# Side chains at the interface of a minibinder and an SRPBCC protein

The target is an SRPBCC family protein from Lactobacillaceae.

Target sequence: MQYKLFSNIVSVNAELERVKEVLVHPQYLLEWVPEITTVNQEGAKFIIKRAEAALNQHETITLSTAGNHIRYQSTGGKLAYQIVFTITETAAGVSVLQEELYIPEKTNLQLPLKLLAPIAKHTFNVNLNNLASLIEKLPRLEN

Starting binder sequence: DRPLTAADRELIRIVREEIREPLVEHVGGDRARARRYLRRAIRAIRRNLNPERVRELMAVADEIQ

The predicted pose of the binder on its target:
Amino acid sequence: MQYKLFSNIVSVNAELERVKEVLVHPQYLLEWVPEITTVNQEGAKFIIKRAEAALNQHETITLSTAGNHIRYQSTGGKLAYQIVFTITETAAGVSVLQEELYIPEKTNLQLPLKLLAPIAKHTFNVNLNNLASLIEKLPRLEN
Amino acid sequence: DRPLTAADRELIRIVREEIREPLVEHVGGDRARARRYLRRAIRAIRRNLNPERVRELMAVADEIQ
């Protein structure tokens, strides 16, 4: 059973399909999440390494999509989580990207995660703005 | 060491102004325990470490007395 720890929203000067294209390719995490050092695809799984001292130094991401919702499911790290991205096109060439992070109600961590949520929310918001900037700078798509 | 960015300063503000007091209350006023939790949280969430940011956050945690 999971609960939403926080939500972030960013506006992206890009079409919905462009935003979705970046999110359905987790290899892009190397470009917008500074602490991620490798992303290796093994079938439907993406094996993530983060710089030392990260909570989830190693984790596995699996991807699912439903319409304009993209879900990253993280397992294998110290804290399992989900990120649900929701994309809404609000005008021609402009999208709104919502990011919601969900964590299990019971964890092995001895941290009051709900009280520490503002730290995580801020960190993820910085990365989400990096993602928006990346998407807006991709006029030539991925060869 | 590079200078703290605006994002770094906002994170320090959040910890100082939004986290410390609720955390102390959560542990029933046990300030030593609150300090230990906050230090553990700072260690657990550091990713691409800016040593100056980590030092500043630890100093803010240590202000719990």

All structures and binding effects here are computed predictions, and experiments might show something different.

## Helices 1 and 2

What happens if the binder takes I14L in helix 1, R40N in helix 2 and L49I in the following loop? Predicted affinity decreases against the starting design, which remains the baseline. There, I14 rests against the target's P118 and H122, while R40 touches target L111 and hydrogen bonds to the backbone of Q110. The variant cannot be placed reliably, and no single replacement can be blamed.

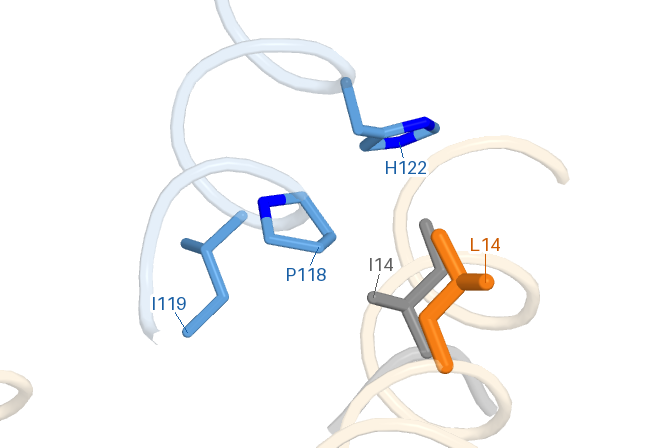
I14L overlaid on the baseline pose, with the old side chain gray, the new one orange, and target residues P118, I119 and H122 blue. Dashes in these pictures mark polar contacts in a single prediction; a bond that most other predictions lack is treated as absent in the text.

Can Y37M, in helix 2, substitute a flexible chain for a ring? It lowers predicted affinity. The tyrosine lies against the target's P112, and with methionine no dependable binding position emerges. Aromatic rings often sit well on proline, which may be what methionine fails to reproduce.

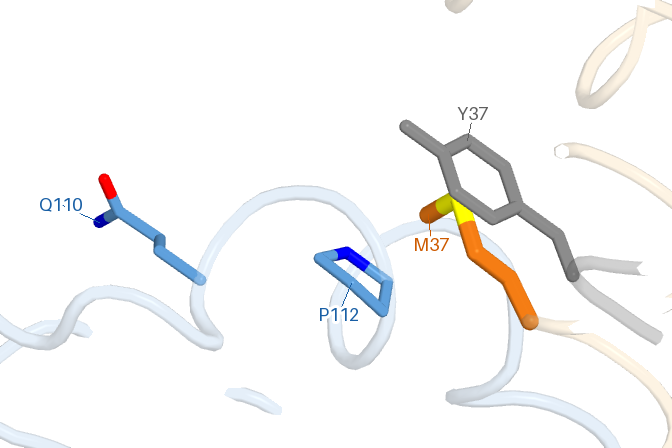
Y37M beside target residues Q110 and P112.

How does the binder fare with I19W and H26V in helix 1 and I45K in helix 2? Predicted affinity falls. In the baseline, I19 meets the target's L116, P118 and I119, H26 meets its P112 and L115, and I45 meets its I119. Extra bulk or a charge could disturb this nonpolar patch, but the variant's uncertain pose leaves the cause open.

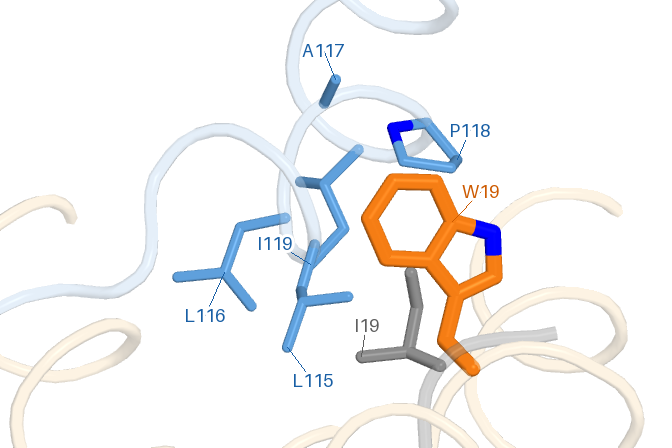
I19W overlaid on the baseline pose, with the target's L115 through I119.

What about A7E, I14T and H26A, all in helix 1? The result is a decrease in predicted affinity, with no convincing placement on the target. A7 hydrogen bonds to target H122 through its backbone, which glutamate could in principle also do. The other replacements remove surface that lay against the target's P118, H122, P112 and L115, a plausible but unisolated cause.

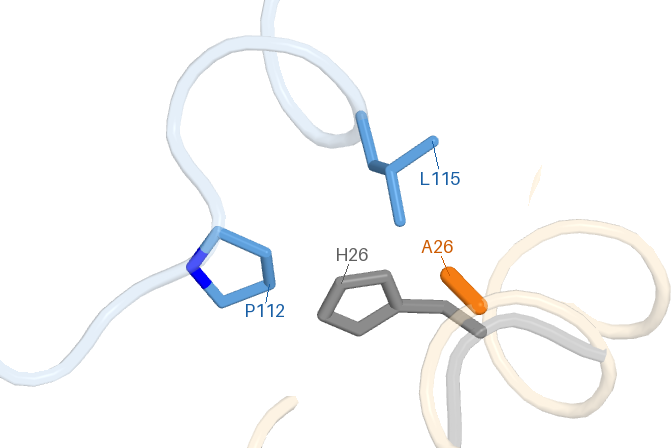
H26A superimposed on the baseline pose near target P112 and L115.

## Around the target's E35 and H122

Does N48S, in the binder's loop, make a difference? Predicted affinity is essentially unchanged, and the baseline keeps asparagine. N48 only grazes the target's P34 and E35, and serine is similarly peripheral to its E35 and T123. Binder R40 loses its hydrogen bond to target Q110 at no evident cost.

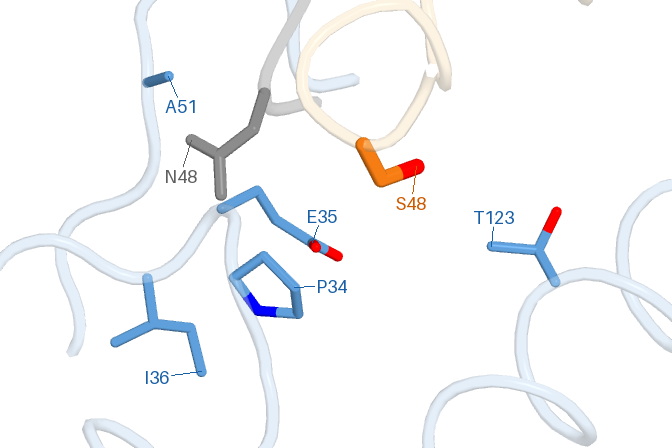
N48S with target residues including P34, E35 and T123.

What does reversing a charge with E10R in helix 1 do? Predicted affinity goes down. E10 lies against the target's H122, whereas the arginine variant has no well-defined pose. An acidic side chain may suit that histidine better than a long, positive one, although the original contact is only packing.

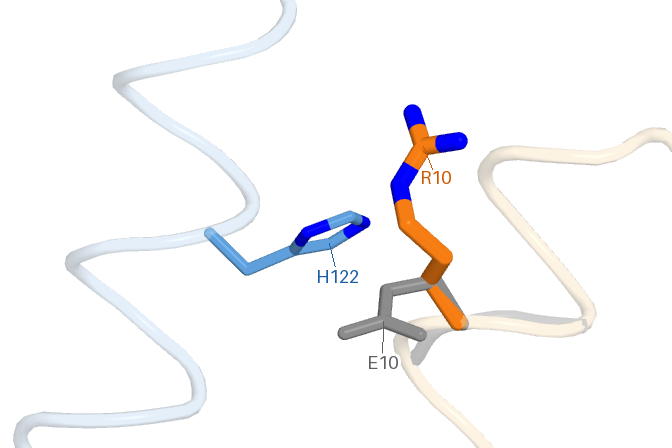
E10R laid onto the baseline pose beside target H122.

Suppose E10D and I14V shorten two side chains in helix 1, while A41W enlarges one in helix 2: what follows? Predicted affinity decreases, and the binding position becomes uncertain. The shorter residues might lose their reach to the target's H122 and P118, or tryptophan might crowd the spot where A41 meets target L116. This variant cannot separate those explanations.

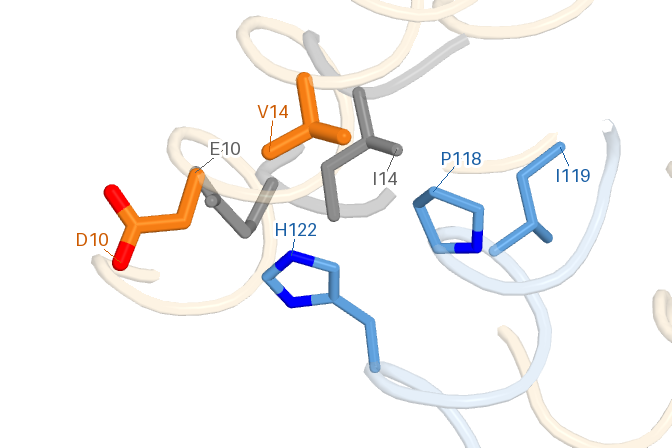
I14V and E10D with the target's P118, I119 and H122.

What if R47G removes a loop side chain altogether? Predicted affinity increases greatly, and this variant becomes the baseline. Arginine forms a salt bridge with the target's E35, but also sits near the like charge of target R50. Glycine gives up both and makes a backbone-to-backbone hydrogen bond with target A53. Relief from repulsion and a more pliable loop may together outweigh the salt bridge.

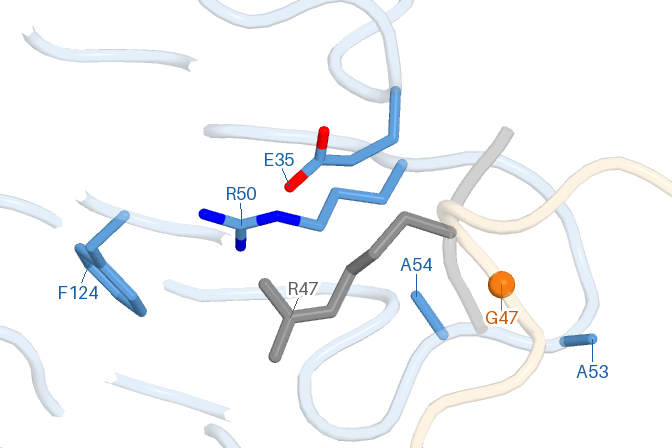
R47G among target residues E35, R50, A53, A54 and F124.

## Helix 1 along the target's L115 to I119

With G47 in place, how does P22Y in helix 1 perform? There is a large drop in predicted affinity. Proline only brushes the target's L115, and the tyrosine variant has no trustworthy pose, so the contacts do not explain the size of the loss. Perhaps proline shapes the helix in a way that positions its neighbours.

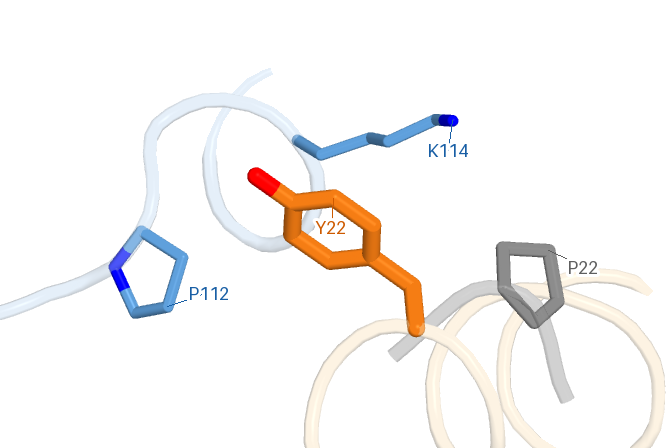
P22Y near the target's P112 and K114.

Can H26N exchange one polar residue for another further along this helix? Predicted affinity decreases sharply. Both side chains touch the target's L115. Elsewhere, binder I45 gains contact with target I119, while G47 loses its hydrogen bond to target A53. The histidine ring may help seat the whole binder, though the local contact alone gives no explanation.

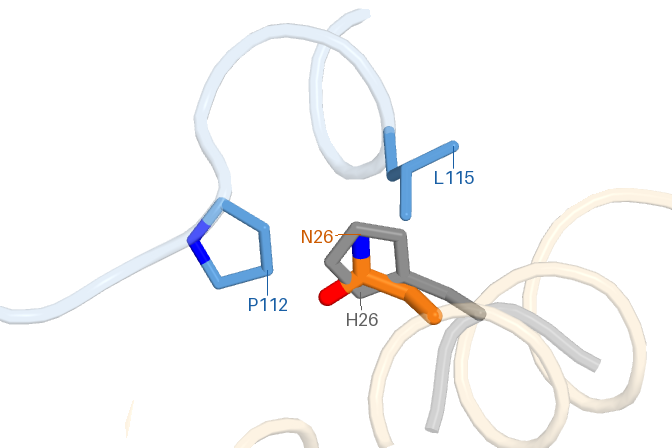
H26N alongside target P112 and L115.

Does I19L matter, when it simply moves a branch in the side chain? It does: predicted affinity falls steeply. I19 fits against the target's L116, P118 and I119, and the leucine variant cannot be positioned with confidence. Since the two residues match in size and are both nonpolar, shape probably matters here.

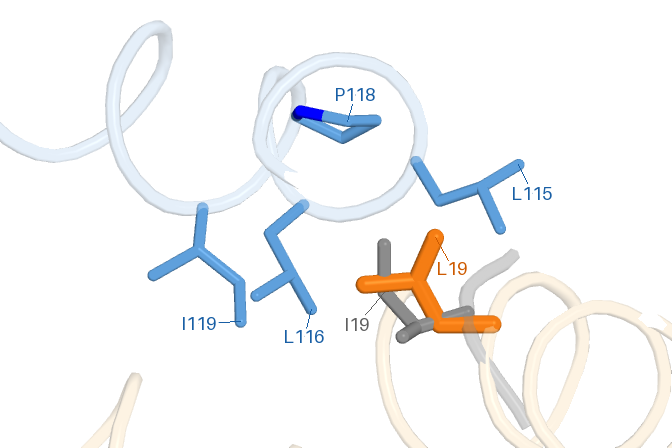
I19L with target residues L115, L116, P118 and I119.

## The loop and the helix contacts

What comes of combining A7Y in helix 1, A41M in helix 2 and G47L in the loop? Predicted affinity declines. Y7 reaches the target's H122, T123 and V126, hydrogen bonding to T123. M41 adds target P112 to its contact with L116, and binder L49 picks up target A53. However, L47 has no stable partner, the backbone bonds from binder G47 to target A53 and binder A44 to target L55 disappear, and I19 leaves target L116. The added contacts apparently do not repay those losses.

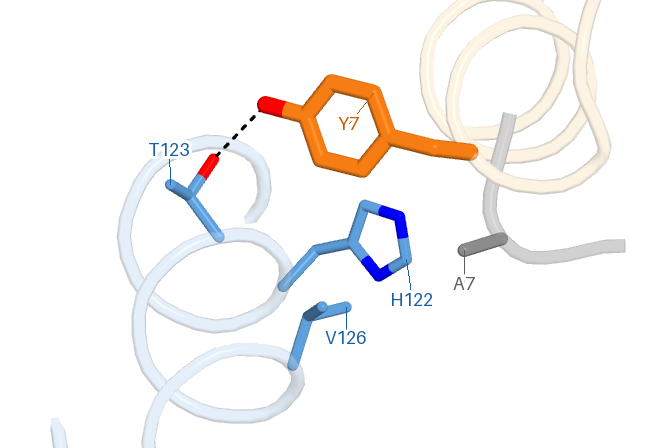
A7Y beside the target's H122, T123 and V126.

How does N48S behave now that its neighbour is glycine? This time predicted affinity decreases. Serine hydrogen bonds to the target's E35, which asparagine only skims, but binder G47 loses its bond to target A53 and binder I19 loses target L116. The new bond may draw the loop into a less useful position. The same replacement can evidently have different effects in different backgrounds.

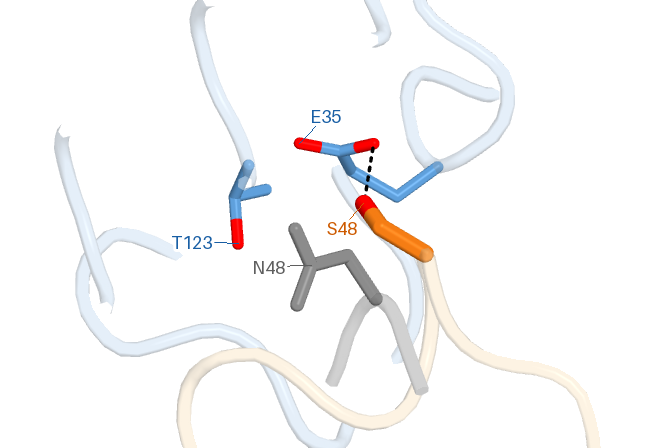
N48S with target E35 and T123.

And if N48Q keeps the amide but lengthens its reach? Predicted affinity is much lower, and no reliable pose is found. Asparagine's faint contact with the target's E35 does not account for this. Asparagine adopts unusual backbone angles more readily than glutamine or serine, which may matter in the loop containing G47.

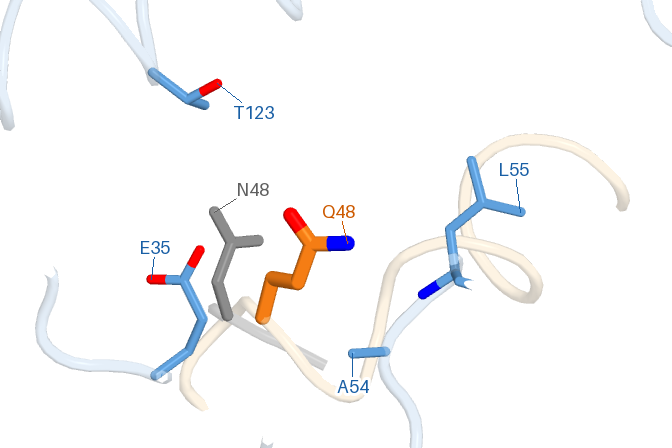
N48Q overlaid on the baseline pose, with target E35, A54, L55 and T123.

Where do V15I in helix 1, A41W in helix 2 and G47R in the loop lead? They bring a large decrease in predicted affinity and leave the placement unresolved. In the baseline, V15 touches target I119, A41 touches target L116, and G47 bonds to target A53. Restoring arginine undoes a known predicted gain, so it probably contributes, but crowding at the other positions could too.

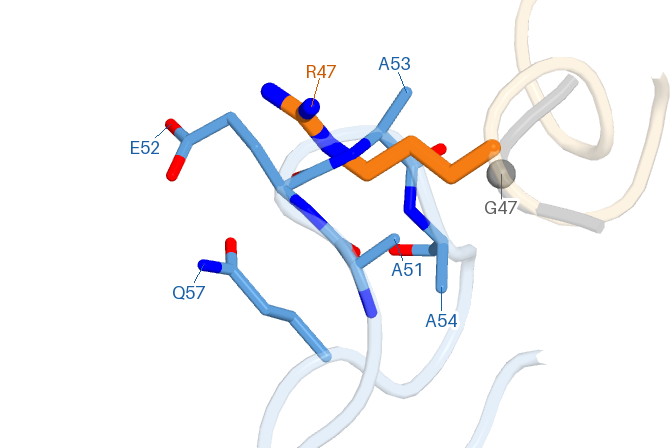
G47R superimposed on the baseline pose near the target's A51 through A54 and Q57.

## From helix 2 to helix 3

What is the effect of R40E, I45L and R46A together in helix 2? Predicted affinity rises substantially, and all three enter the baseline. Where R40 grazed target Q110, E40 lies against target L111. Where I45 hardly reached target I119, L45 nestles against I119 and A120 and hydrogen bonds through its backbone to target T123. A46 gives up arginine's contact with target A53 and only skims the surface.

The pose also shifts. Binder D8 now hydrogen bonds to the target's H122 as A7, E10 and I14 lose their contacts with it, and binder P22 and L23 settle against target L115 and P112, respectively. A closer nonpolar fit is a reasonable explanation, but the credit belongs to the combination.

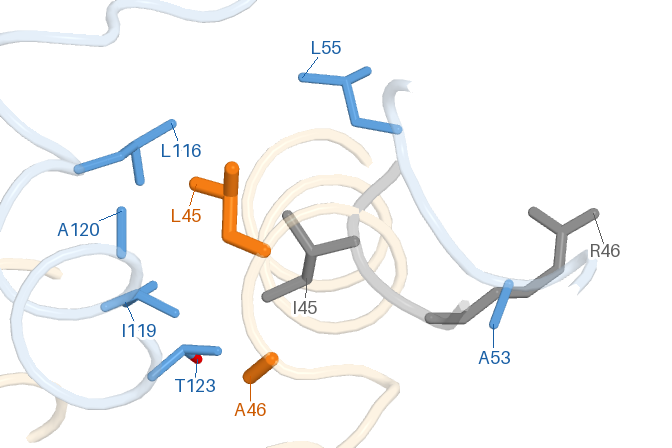
I45L and R46A with target residues including A53, I119, A120 and T123.

What does R53L do in helix 3? It increases predicted affinity and is carried forward. Arginine is in marginal contact with the target's H122 and V126, and leucine only brushes H122, so the benefit may be indirect. Binder A44 regains its backbone bond with target L55, binder L49 trades target H122 for T123, and binder N48 loses a hydrogen bond to target E35.

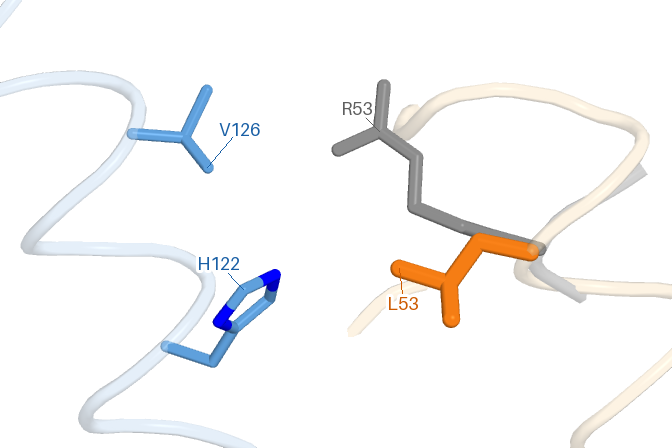
R53L near target H122 and V126.

Would an aromatic ring from R43Y in helix 2 change things? Predicted affinity holds about level, so R43 stays. Tyrosine rests on the target's A53, which arginine scarcely reaches, but this added contact brings no clear benefit.

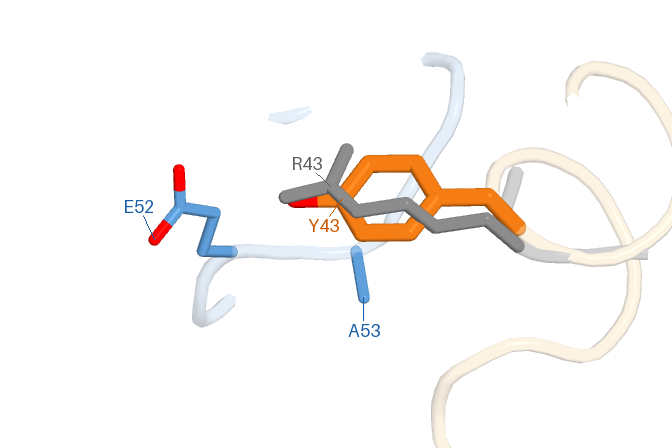
R43Y beside the target's E52 and A53.

How does the loop respond to the small, polar replacement L49S? Predicted affinity hardly moves, and the baseline retains leucine. L49 lies against the target's T123 and V126, whereas serine only grazes T123. Binder N48 gains a hydrogen bond to the backbone of target E52, which may offset the lost packing.

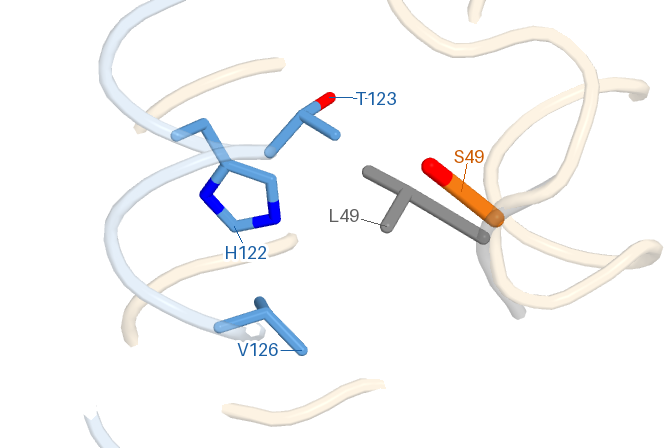
L49S with target residues H122, T123 and V126.

## The interface as a whole

The best design of the series carries R40E, I45L, R46A, R47G and R53L. Its predicted affinity is far above that of the start, and its interface is modelled with confidence.

Final binder sequence: DRPLTAADRELIRIVREEIREPLVEHVGGDRARARRYLREAIRALAGNLNPELVRELMAVADEIQ

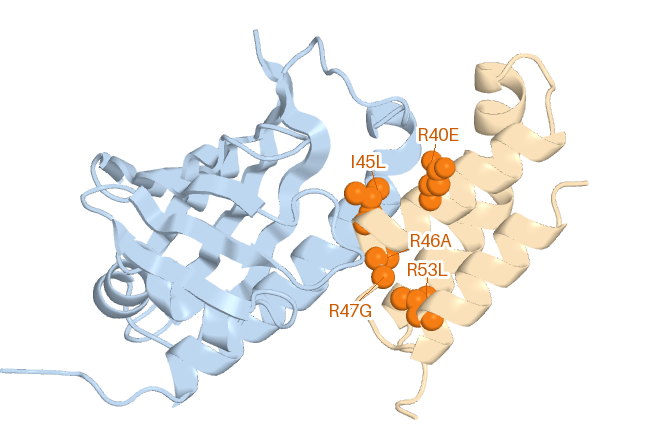
The whole final complex, with the target pale blue, the binder pale orange, and side chains that differ from the start as orange spheres.

What, then, does this target want? The predictions favor closely fitted nonpolar side chains along its stretch from L111 to A120. The binder supplies L11, I14, V15, I19, P22 and L23 from helix 1, and A41 and L45 from helix 2. Around them, H26 meets target P112, E40 meets target L111, and D8 hydrogen bonds to target H122. The backbones of binder A44 and L45 bond to the target's L55 and T123, respectively.

Single replacements support isoleucine at binder position 19, proline at 22, histidine at 26 and leucine at 53, as well as glutamate at 10 and tyrosine at 37 in the starting pose. In the loop, the predictions favor glycine at 47 with asparagine beside it, although the G47 bond to target A53 is absent from the final interface. E40, L45 and A46 are supported only as a set, while positions 43 and 49 tolerate the alternatives tried.

The predictions argue against arginine at 47 and, less certainly, against leucine there, tryptophan at 19 or 41, and lysine at 45, all of which appear only in combinations. They also discourage treating similar residues as interchangeable, or favoring a new contact without checking what the rest of the interface loses.